Reading mutations in a minibinder against a YCII-related protein

The target is a YCII-related domain-containing protein from a Leptospiraceae bacterium.

Target sequence: MKQYMLVQYGFEKPTPEIMSEWKKWFDAIGARTVEQKGITATSVLDSSGMQNITADLERATGYTILTAESMQEAQSIAIQCPFITSISIFELAG

Starting binder: QDPLAPFDEETLEVLLRFYREDMEEIRRLAEQGPDGIEEARRKLRRFIAMLNFFIDQQRRYEELQ

Computed backbone of the complex, before any changes:
Amino acid sequence: MKQYMLVQYGFEKPTPEIMSEWKKWFDAIGARTVEQKGITATSVLDSSGMQNITADLERATGYTILTAESMQEAQSIAIQCPFITSISIFELAG
Amino acid sequence: QDPLAPFDEETLEVLLRFYREDMEEIRRLAEQGPDGIEEARRKLRRFIAMLNFFIDQQRRYEELQ
């Protein structure tokens, strides 16, 4: 078992249908869940300086750390996520 | 003050449905001895995390209005 950090990007108003899709996804992860939180602010520091990412379609909105046997398994879980813009998948060092 | 106040009635009904579904399973697990109680605790933590995720997103939506 390895740990994967999934970070979703993009935000839209949480309607009943959106909330139901998220509930389904969280339930499908189930006991694999190590940690899950919303992300409410994003800043990036690079060689050009500090930038706050405030655009709804660009900012990170939450993360989930889950257990999986492989990156491929983590990817199959991520595909089901009702993300708005995108989802990043990181394998964590063990 | 009330973290649920921002949600309209339709959304609250959905959250209440999620609560009833998860609490039924949590209660069943808690009846299965020490291992069941631990599993119930973990599922309760996941429900709380999900609820907080929705509250944070709703609050953020309101801040951007």
């Amino acid at each position: 078992m390895k740990q994967y950090m999934l970070v979703q990007y993009g935000f839209e108003k949480p309607t009943p249908e959106i909330m139901s899709e998220w509930k389904k996804w969280f339930d499908a992860i189930g006991a694999r869940t190590v940690e899950q939180k919303g992300i409410t602010a994003t800043s990036v520091l690079d060689s050009s300086g500090m930038q706050n990412i405030t655009a709804d379609l660009e900012r990170a909105t939450g993360y989930t750390i889950l257990t999986a046997e492989s990156m491929q398994e983590a990817q199959s879980i991520a595909i089901q996520c009702p993300f708005i813009t995108s989802i990043s998948i990181f394998e964590l060092a063990g | 003050q009330d973290p649920l106040a921002p949600f309209d009635e339709e959304t609250l009904e959905v959250l209440l449905r999620f609560y009833r579904e998860d609490m039924e399973e949590i209660r069943r697990l808690a009846e299965q001895g020490p291992d069941g109680i631990e599993e119930a605790r973990r599922k309760l933590r996941r429900f709380i995390a999900m609820l907080n995720f929705f509250i944070d997103q709703q609050r953020r939506y309101e801040e951007l209005q």

Every structure and outcome here is computed, and none has been confirmed by experiment.

Is predicted binding worse or better with F54V in the starting binder? Far worse. F54, on the binder's second helix, packs against the target's M19 and W22, and with valine the binder has no reliable modelled pose. The short, branched side chain probably cannot fill the greasy space that the ring occupies. The starting design stays the parent.

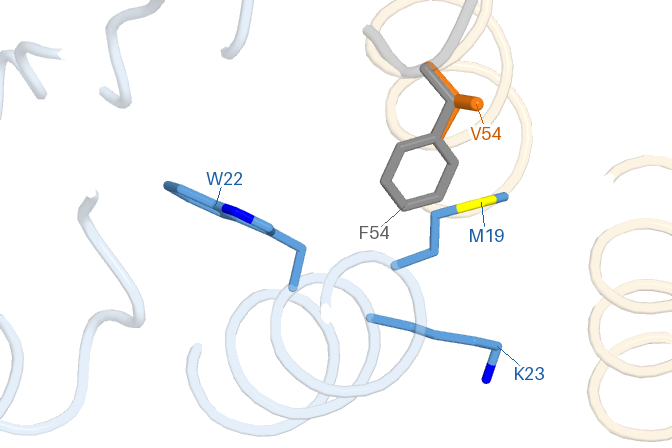
F54V, with the old side chain in gray, the new one in orange and the target's M19, W22 and K23 in blue. In every panel, a dashed line is a polar contact in that particular model; some don't hold up in repeat predictions, and the text doesn't count them.

Do M50R and F53L bring about stronger predicted binding than the parent's? No, it weakens greatly. On the parent's second helix, M50 lies against the target's K23 and F26, and F53 against W22 and F26. The variant finds no dependable pose. Arginine beside a lysine and an aromatic ring is a plausible liability, but the two mutations cannot be judged separately here.

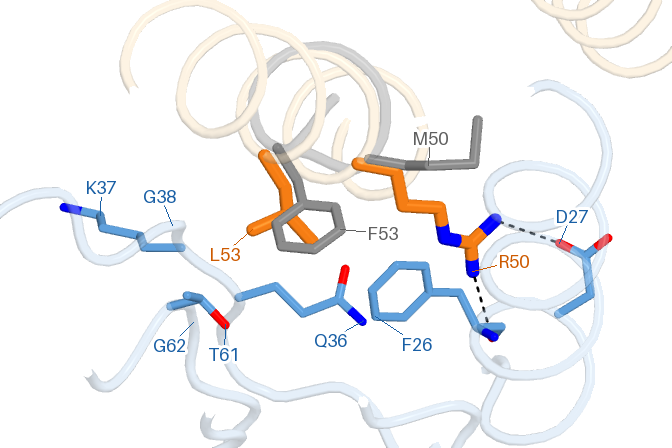
M50R and F53L near the target's F26, D27, Q36 and G38.

What is your best estimate for F18Q, R60F and L64A together: is binding strengthened, weakened or preserved? Much weakened, by this prediction. The binder's F18, on the first helix, covers the target's M19, S20 and K23. Near the end of the second helix, R60 leans on the target's R59 and L64 just grazes its D56. No convincing pose remains. Trading the F18 ring for a polar amide may be costly, though any of the three could contribute.

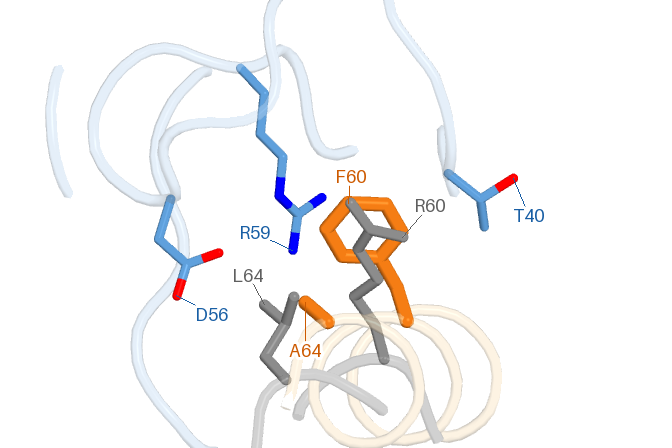
R60F and L64A near the target's T40, D56 and R59.

Is binding expected to be worse or better with T11Q? Better. Threonine at this first-helix position packs on the target's M19. Glutamine keeps that contact and adds a hydrogen bond to the backbone of the target's P14, which its longer reach likely allows. The binder's V14 also gains contact with the target's M19, while its E10 slips away from P16. This variant becomes the parent.

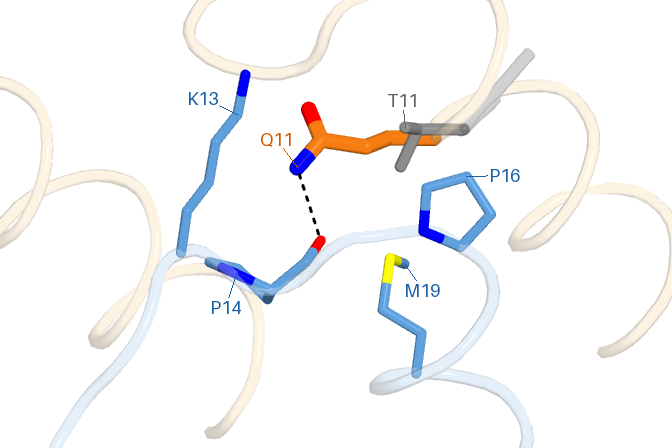
T11Q among the target's K13, P14, P16 and M19.

Do Q11R, F18Q and F53M produce tighter modelled binding than this parent's? No, it is far weaker. The mutations replace the glutamine that bonds to the target's P14, the ring over its M19, S20 and K23, and the ring against its W22, F26 and G38. The binder is left without a trustworthy pose. Both variants carrying F18Q have fared this way, which casts suspicion on it without isolating it.

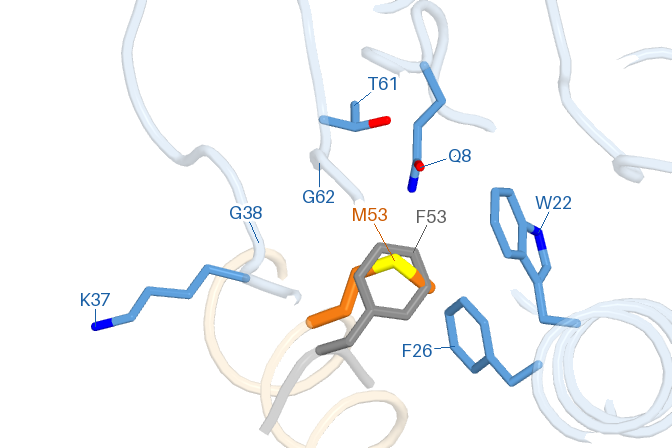
F53M near the target's W22, F26, K37 and G38.

Would you estimate that F18I with Q57M strengthens, weakens or preserves binding? Weakens, in the prediction. Isoleucine 18 keeps the target's K23 but lets go of M19 and S20. On the second helix, Q57 packs on the target's F11 and hydrogen-bonds to its T61 backbone, whereas methionine packs on P14 instead. The binder's Q11 gains the target's P16, and its R60 and L64 gain F11, but these additions apparently do not cover the losses.

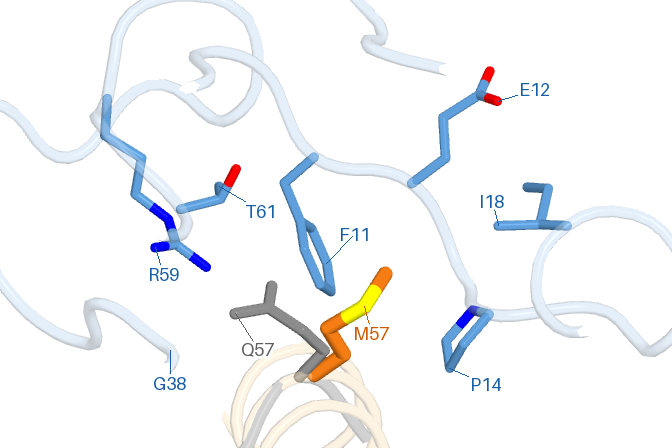
Q57M near the target's F11, P14 and T61.

Is predicted binding worse or better with V14I? Neither; it is about the same. Valine and isoleucine at this first-helix position both rest on the target's P16 and M19. The extra carbon seems to fit without finding a new partner, and the parent keeps valine.

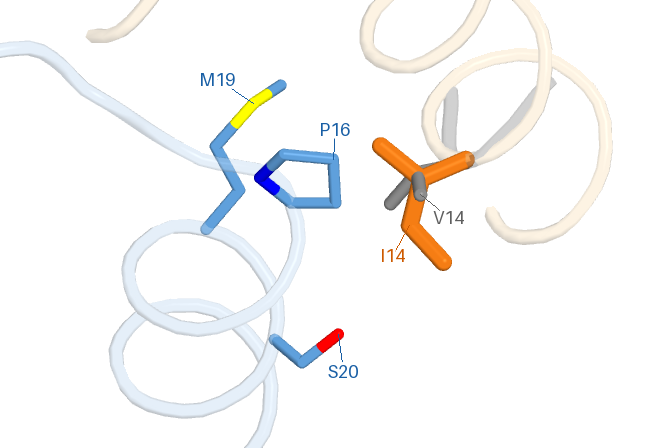
V14I beside the target's P16, M19 and S20.

Do R17L, F18L and M50G give stronger computed binding than the parent's? No, it drops sharply. Leucine 17 loses the arginine's hydrogen bond to the target's S20. Leucine 18 keeps the ring's partners and adds a backbone hydrogen bond to the target's K23. Glycine 50, however, only brushes the target's F26 and Q36, and small contact shifts elsewhere bring no rescue. Position 50 is a reasonable suspect, since glycine removes the methionine's packing and tends to destabilize helices, but it is not tested alone.

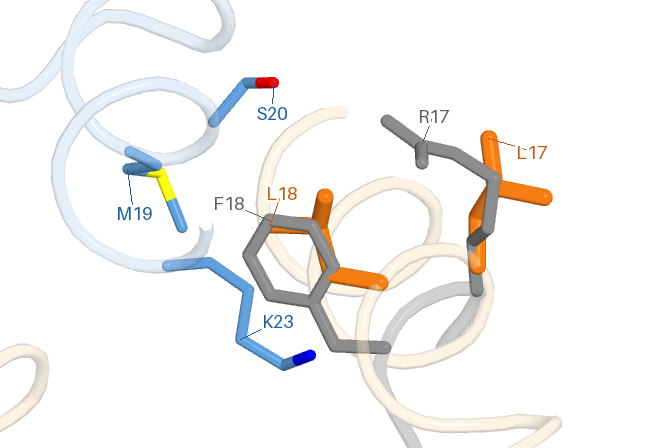
R17L and F18L facing the target's M19, S20 and K23.

By your best estimate, do D8E and Y61W strengthen, weaken or preserve binding? They strengthen it, as modelled. In a binder loop, glutamate 8 keeps the aspartate's salt bridge to the target's K13. On the second helix, tryptophan 61 packs on the target's F11 and K13, as tyrosine does. Nearby, the binder's Q57 gains the target's P14, and its R60 and L64 gain F11. The broader ring may seat this end of the helix more snugly, though the longer acid could also help. Both mutations pass into the new parent.

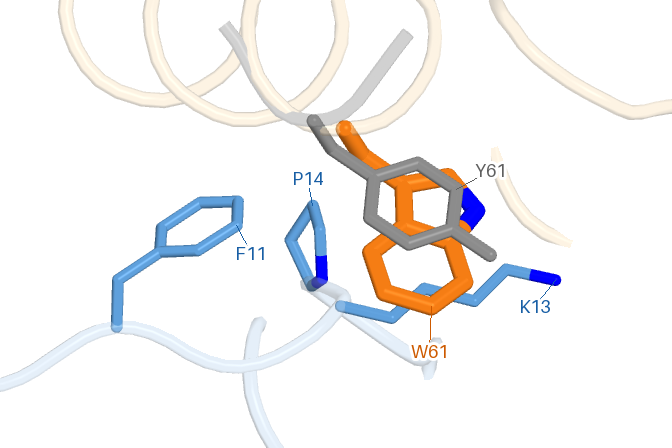
Y61W against the target's F11, K13 and P14.

Is the predicted binding worse or better with E21D, A49Q and W61G? Worse. The binder's position 21 loses a faint touch on the target's K23, and glutamine 49 only skims the stretch from T33 to Q36. Glycine 61 gives up the target's F11 and K13 and makes a backbone-to-backbone hydrogen bond with T40. The pose shifts, with the binder's Q57 leaving P14 and its R60 leaving F11. Losing the tryptophan is the likeliest cause, as the other two positions hardly engage the target.

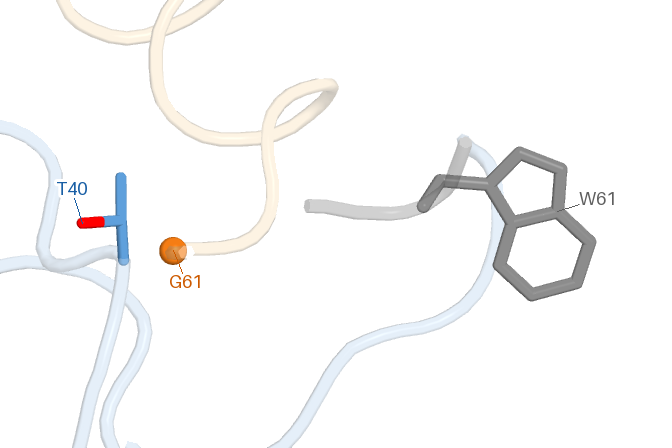
W61G near the target's T40, with the old binder laid onto the new pose.

Do F18Y and F53L bring about stronger expected binding than the parent's? No, it weakens a great deal. Tyrosine 18 hydrogen-bonds to the backbone of the target's S20 and keeps K23, but no longer packs on M19 or S20. Leucine 53 keeps the target's F26 and loses W22. The new polar bond seems a poor exchange for nonpolar packing, though the pair alone cannot tell us which loss matters more.

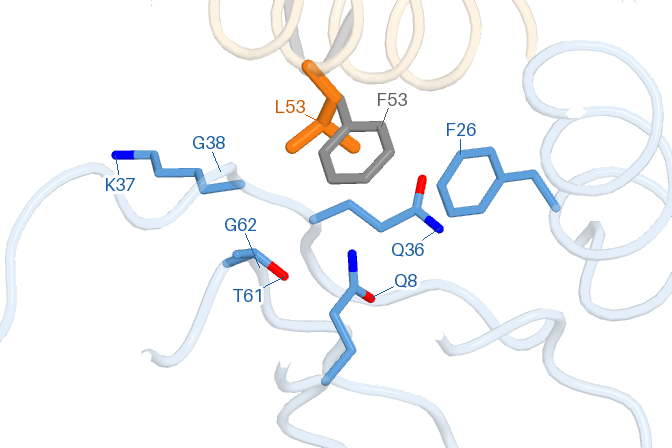
F53L near the target's F26, Q36, K37 and G38.

Would you expect D22P to strengthen, weaken or preserve binding? It weakens binding greatly, by this estimate. The binder's D22 forms a salt bridge with the target's K23, despite lying near the like-charged D27. Proline makes no steady contact, and the binder's D56 also leaves the target's T40. Proline lacks the backbone NH that a helix relies on, so distortion of the first helix may matter as much as the lost charge.

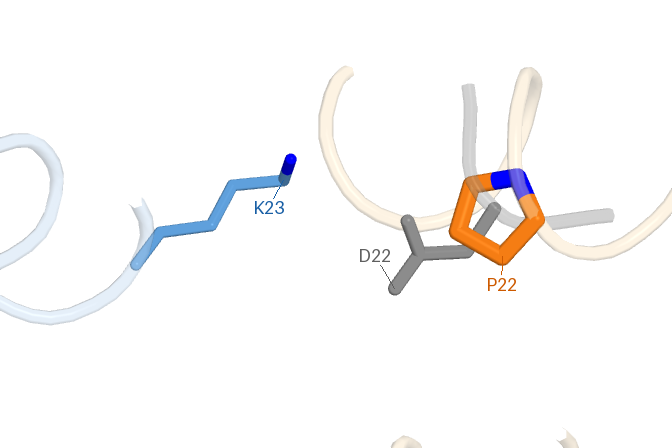
D22P opposite the target's K23.

Is modelled binding worse or better with D56N in the binder? Neither; it is essentially unchanged. Aspartate and asparagine are similar in shape, and both pack on the target's T40 from the second helix. The charge appears to matter little here, and the parent stays as it is.

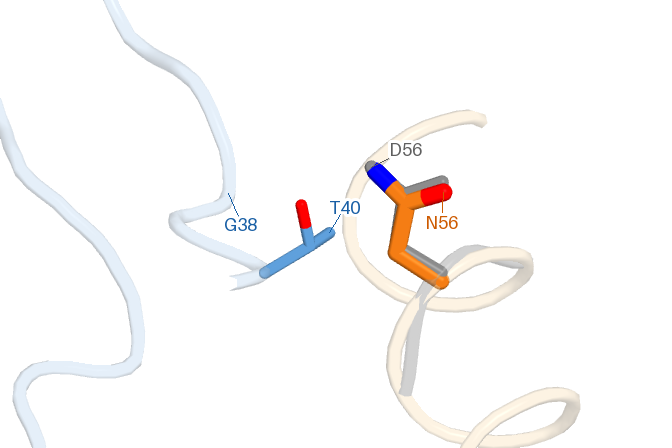
D56N beside the target's G38 and T40.

Do R17E and R60E yield stronger predicted binding than the parent's? No, it roughly matches. Glutamate 17 loses the hydrogen bond to the target's S20. Glutamate 60 turns a like-charge pairing with the target's R59 into a salt bridge, and packs on F11 and T40. A gain and a loss may cancel, or both may be small, since salt bridges exposed to water often contribute little. Neither mutation is kept.

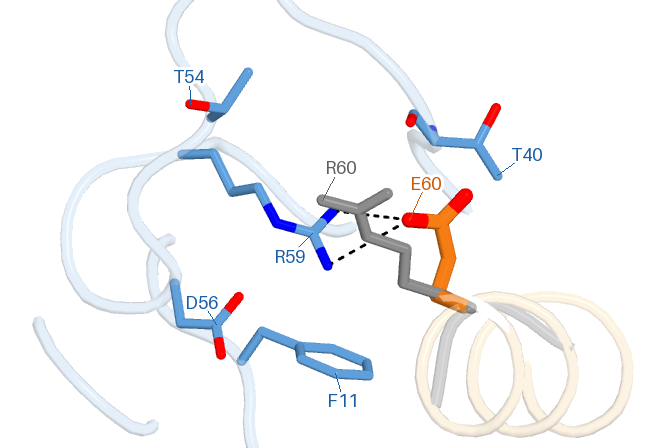
R60E near the target's F11, T40 and R59.

What would you estimate for E10D, Q58A and R60L: stronger, weaker or preserved binding? Stronger, according to the prediction. Aspartate 10 packs on the target's P16, which the glutamate only grazes. Position 58 stays at the fringe of the target's P14. Leucine 60 keeps the arginine's packing on the target's F11 and R59 without the like charge, and the binder's W61 gains P14. Relieving repulsion alone may not explain it, since the variant with R60E does that without a net gain. A nonpolar side chain may suit F11 better, but the credit is shared, and all three mutations enter the parent.

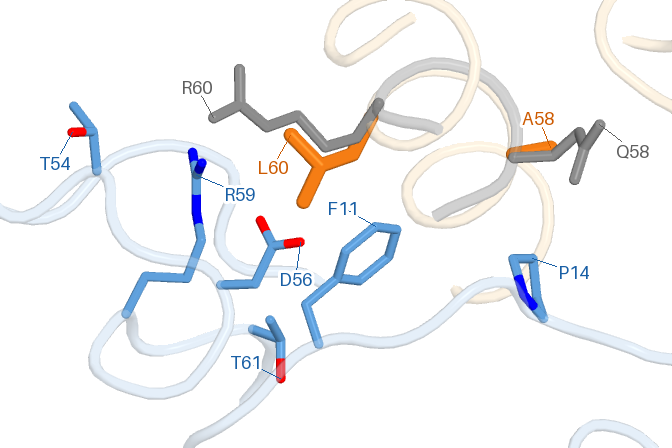
Q58A and R60L near the target's F11, P14 and R59.

Is computed binding worse or better with R17K and F53L? Neither; it stays about level, and the parent is retained. Lysine 17 loses the hydrogen bond to the target's S20, and leucine 53 packs on G38 in place of W22 and F26. The contacts do not explain why these losses cost so little. This tolerance suggests that M50R and F18Y are the greater burdens in the earlier F53L pairs, although those variants have different parents.

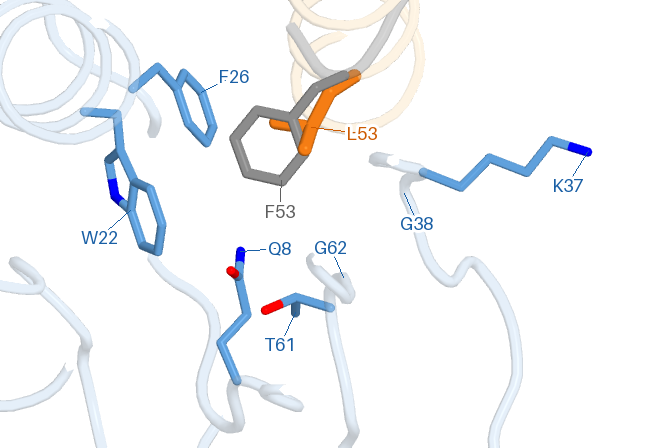
F53L near the target's W22, F26 and G38.

The best design overall carries D8E, E10D, T11Q, Q58A, R60L and Y61W. It is predicted to bind far better than the start, with a confidently modelled interface.

Final binder: QDPLAPFEEDQLEVLLRFYREDMEEIRRLAEQGPDGIEEARRKLRRFIAMLNFFIDQARLWEELQ

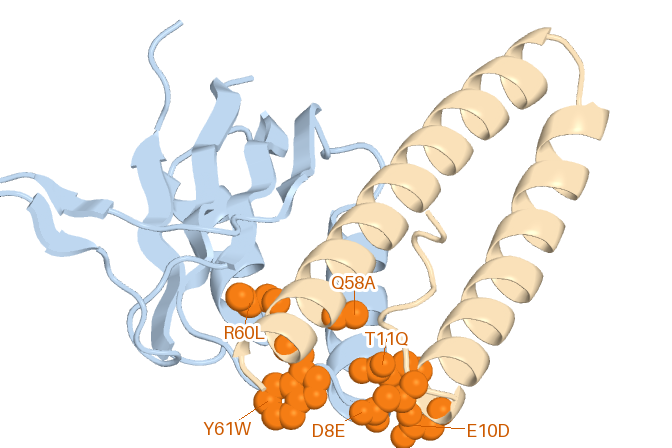
The final complex, with the target in pale blue, the binder in pale orange and the side chains that differ from the start as orange spheres.

So what does this target want from a binder? The predictions favor nonpolar cover for the target helix bearing M19, W22, K23 and F26, supplied by the binder's F18, M50 and F54 and flanked by V14, L15 and F53. The case for a large side chain is clearest at 54. Every variant altering 18 or 50 also fares worse, though always alongside other mutations. Position 14 accepts isoleucine, and 53 can accept leucine in the final design.

At the target's loop of F11, K13 and P14, the predictions favor a large aromatic at binder position 61, with leucines at 60 and 64 and Q57 packed alongside. Glutamine at 11, reaching the target's P14 backbone, is the one improvement shown in isolation. Acids at binder positions 8 and 22 pair with the target's K13 and K23, and the binder's R46 bonds to the G30 backbone, though it is never varied. The arginine at 17 and the charge at 56 appear dispensable. The predictions argue against shrinking F54, making 18 or 50 polar, stripping 50 or 61 down to glycine, and putting proline at 22.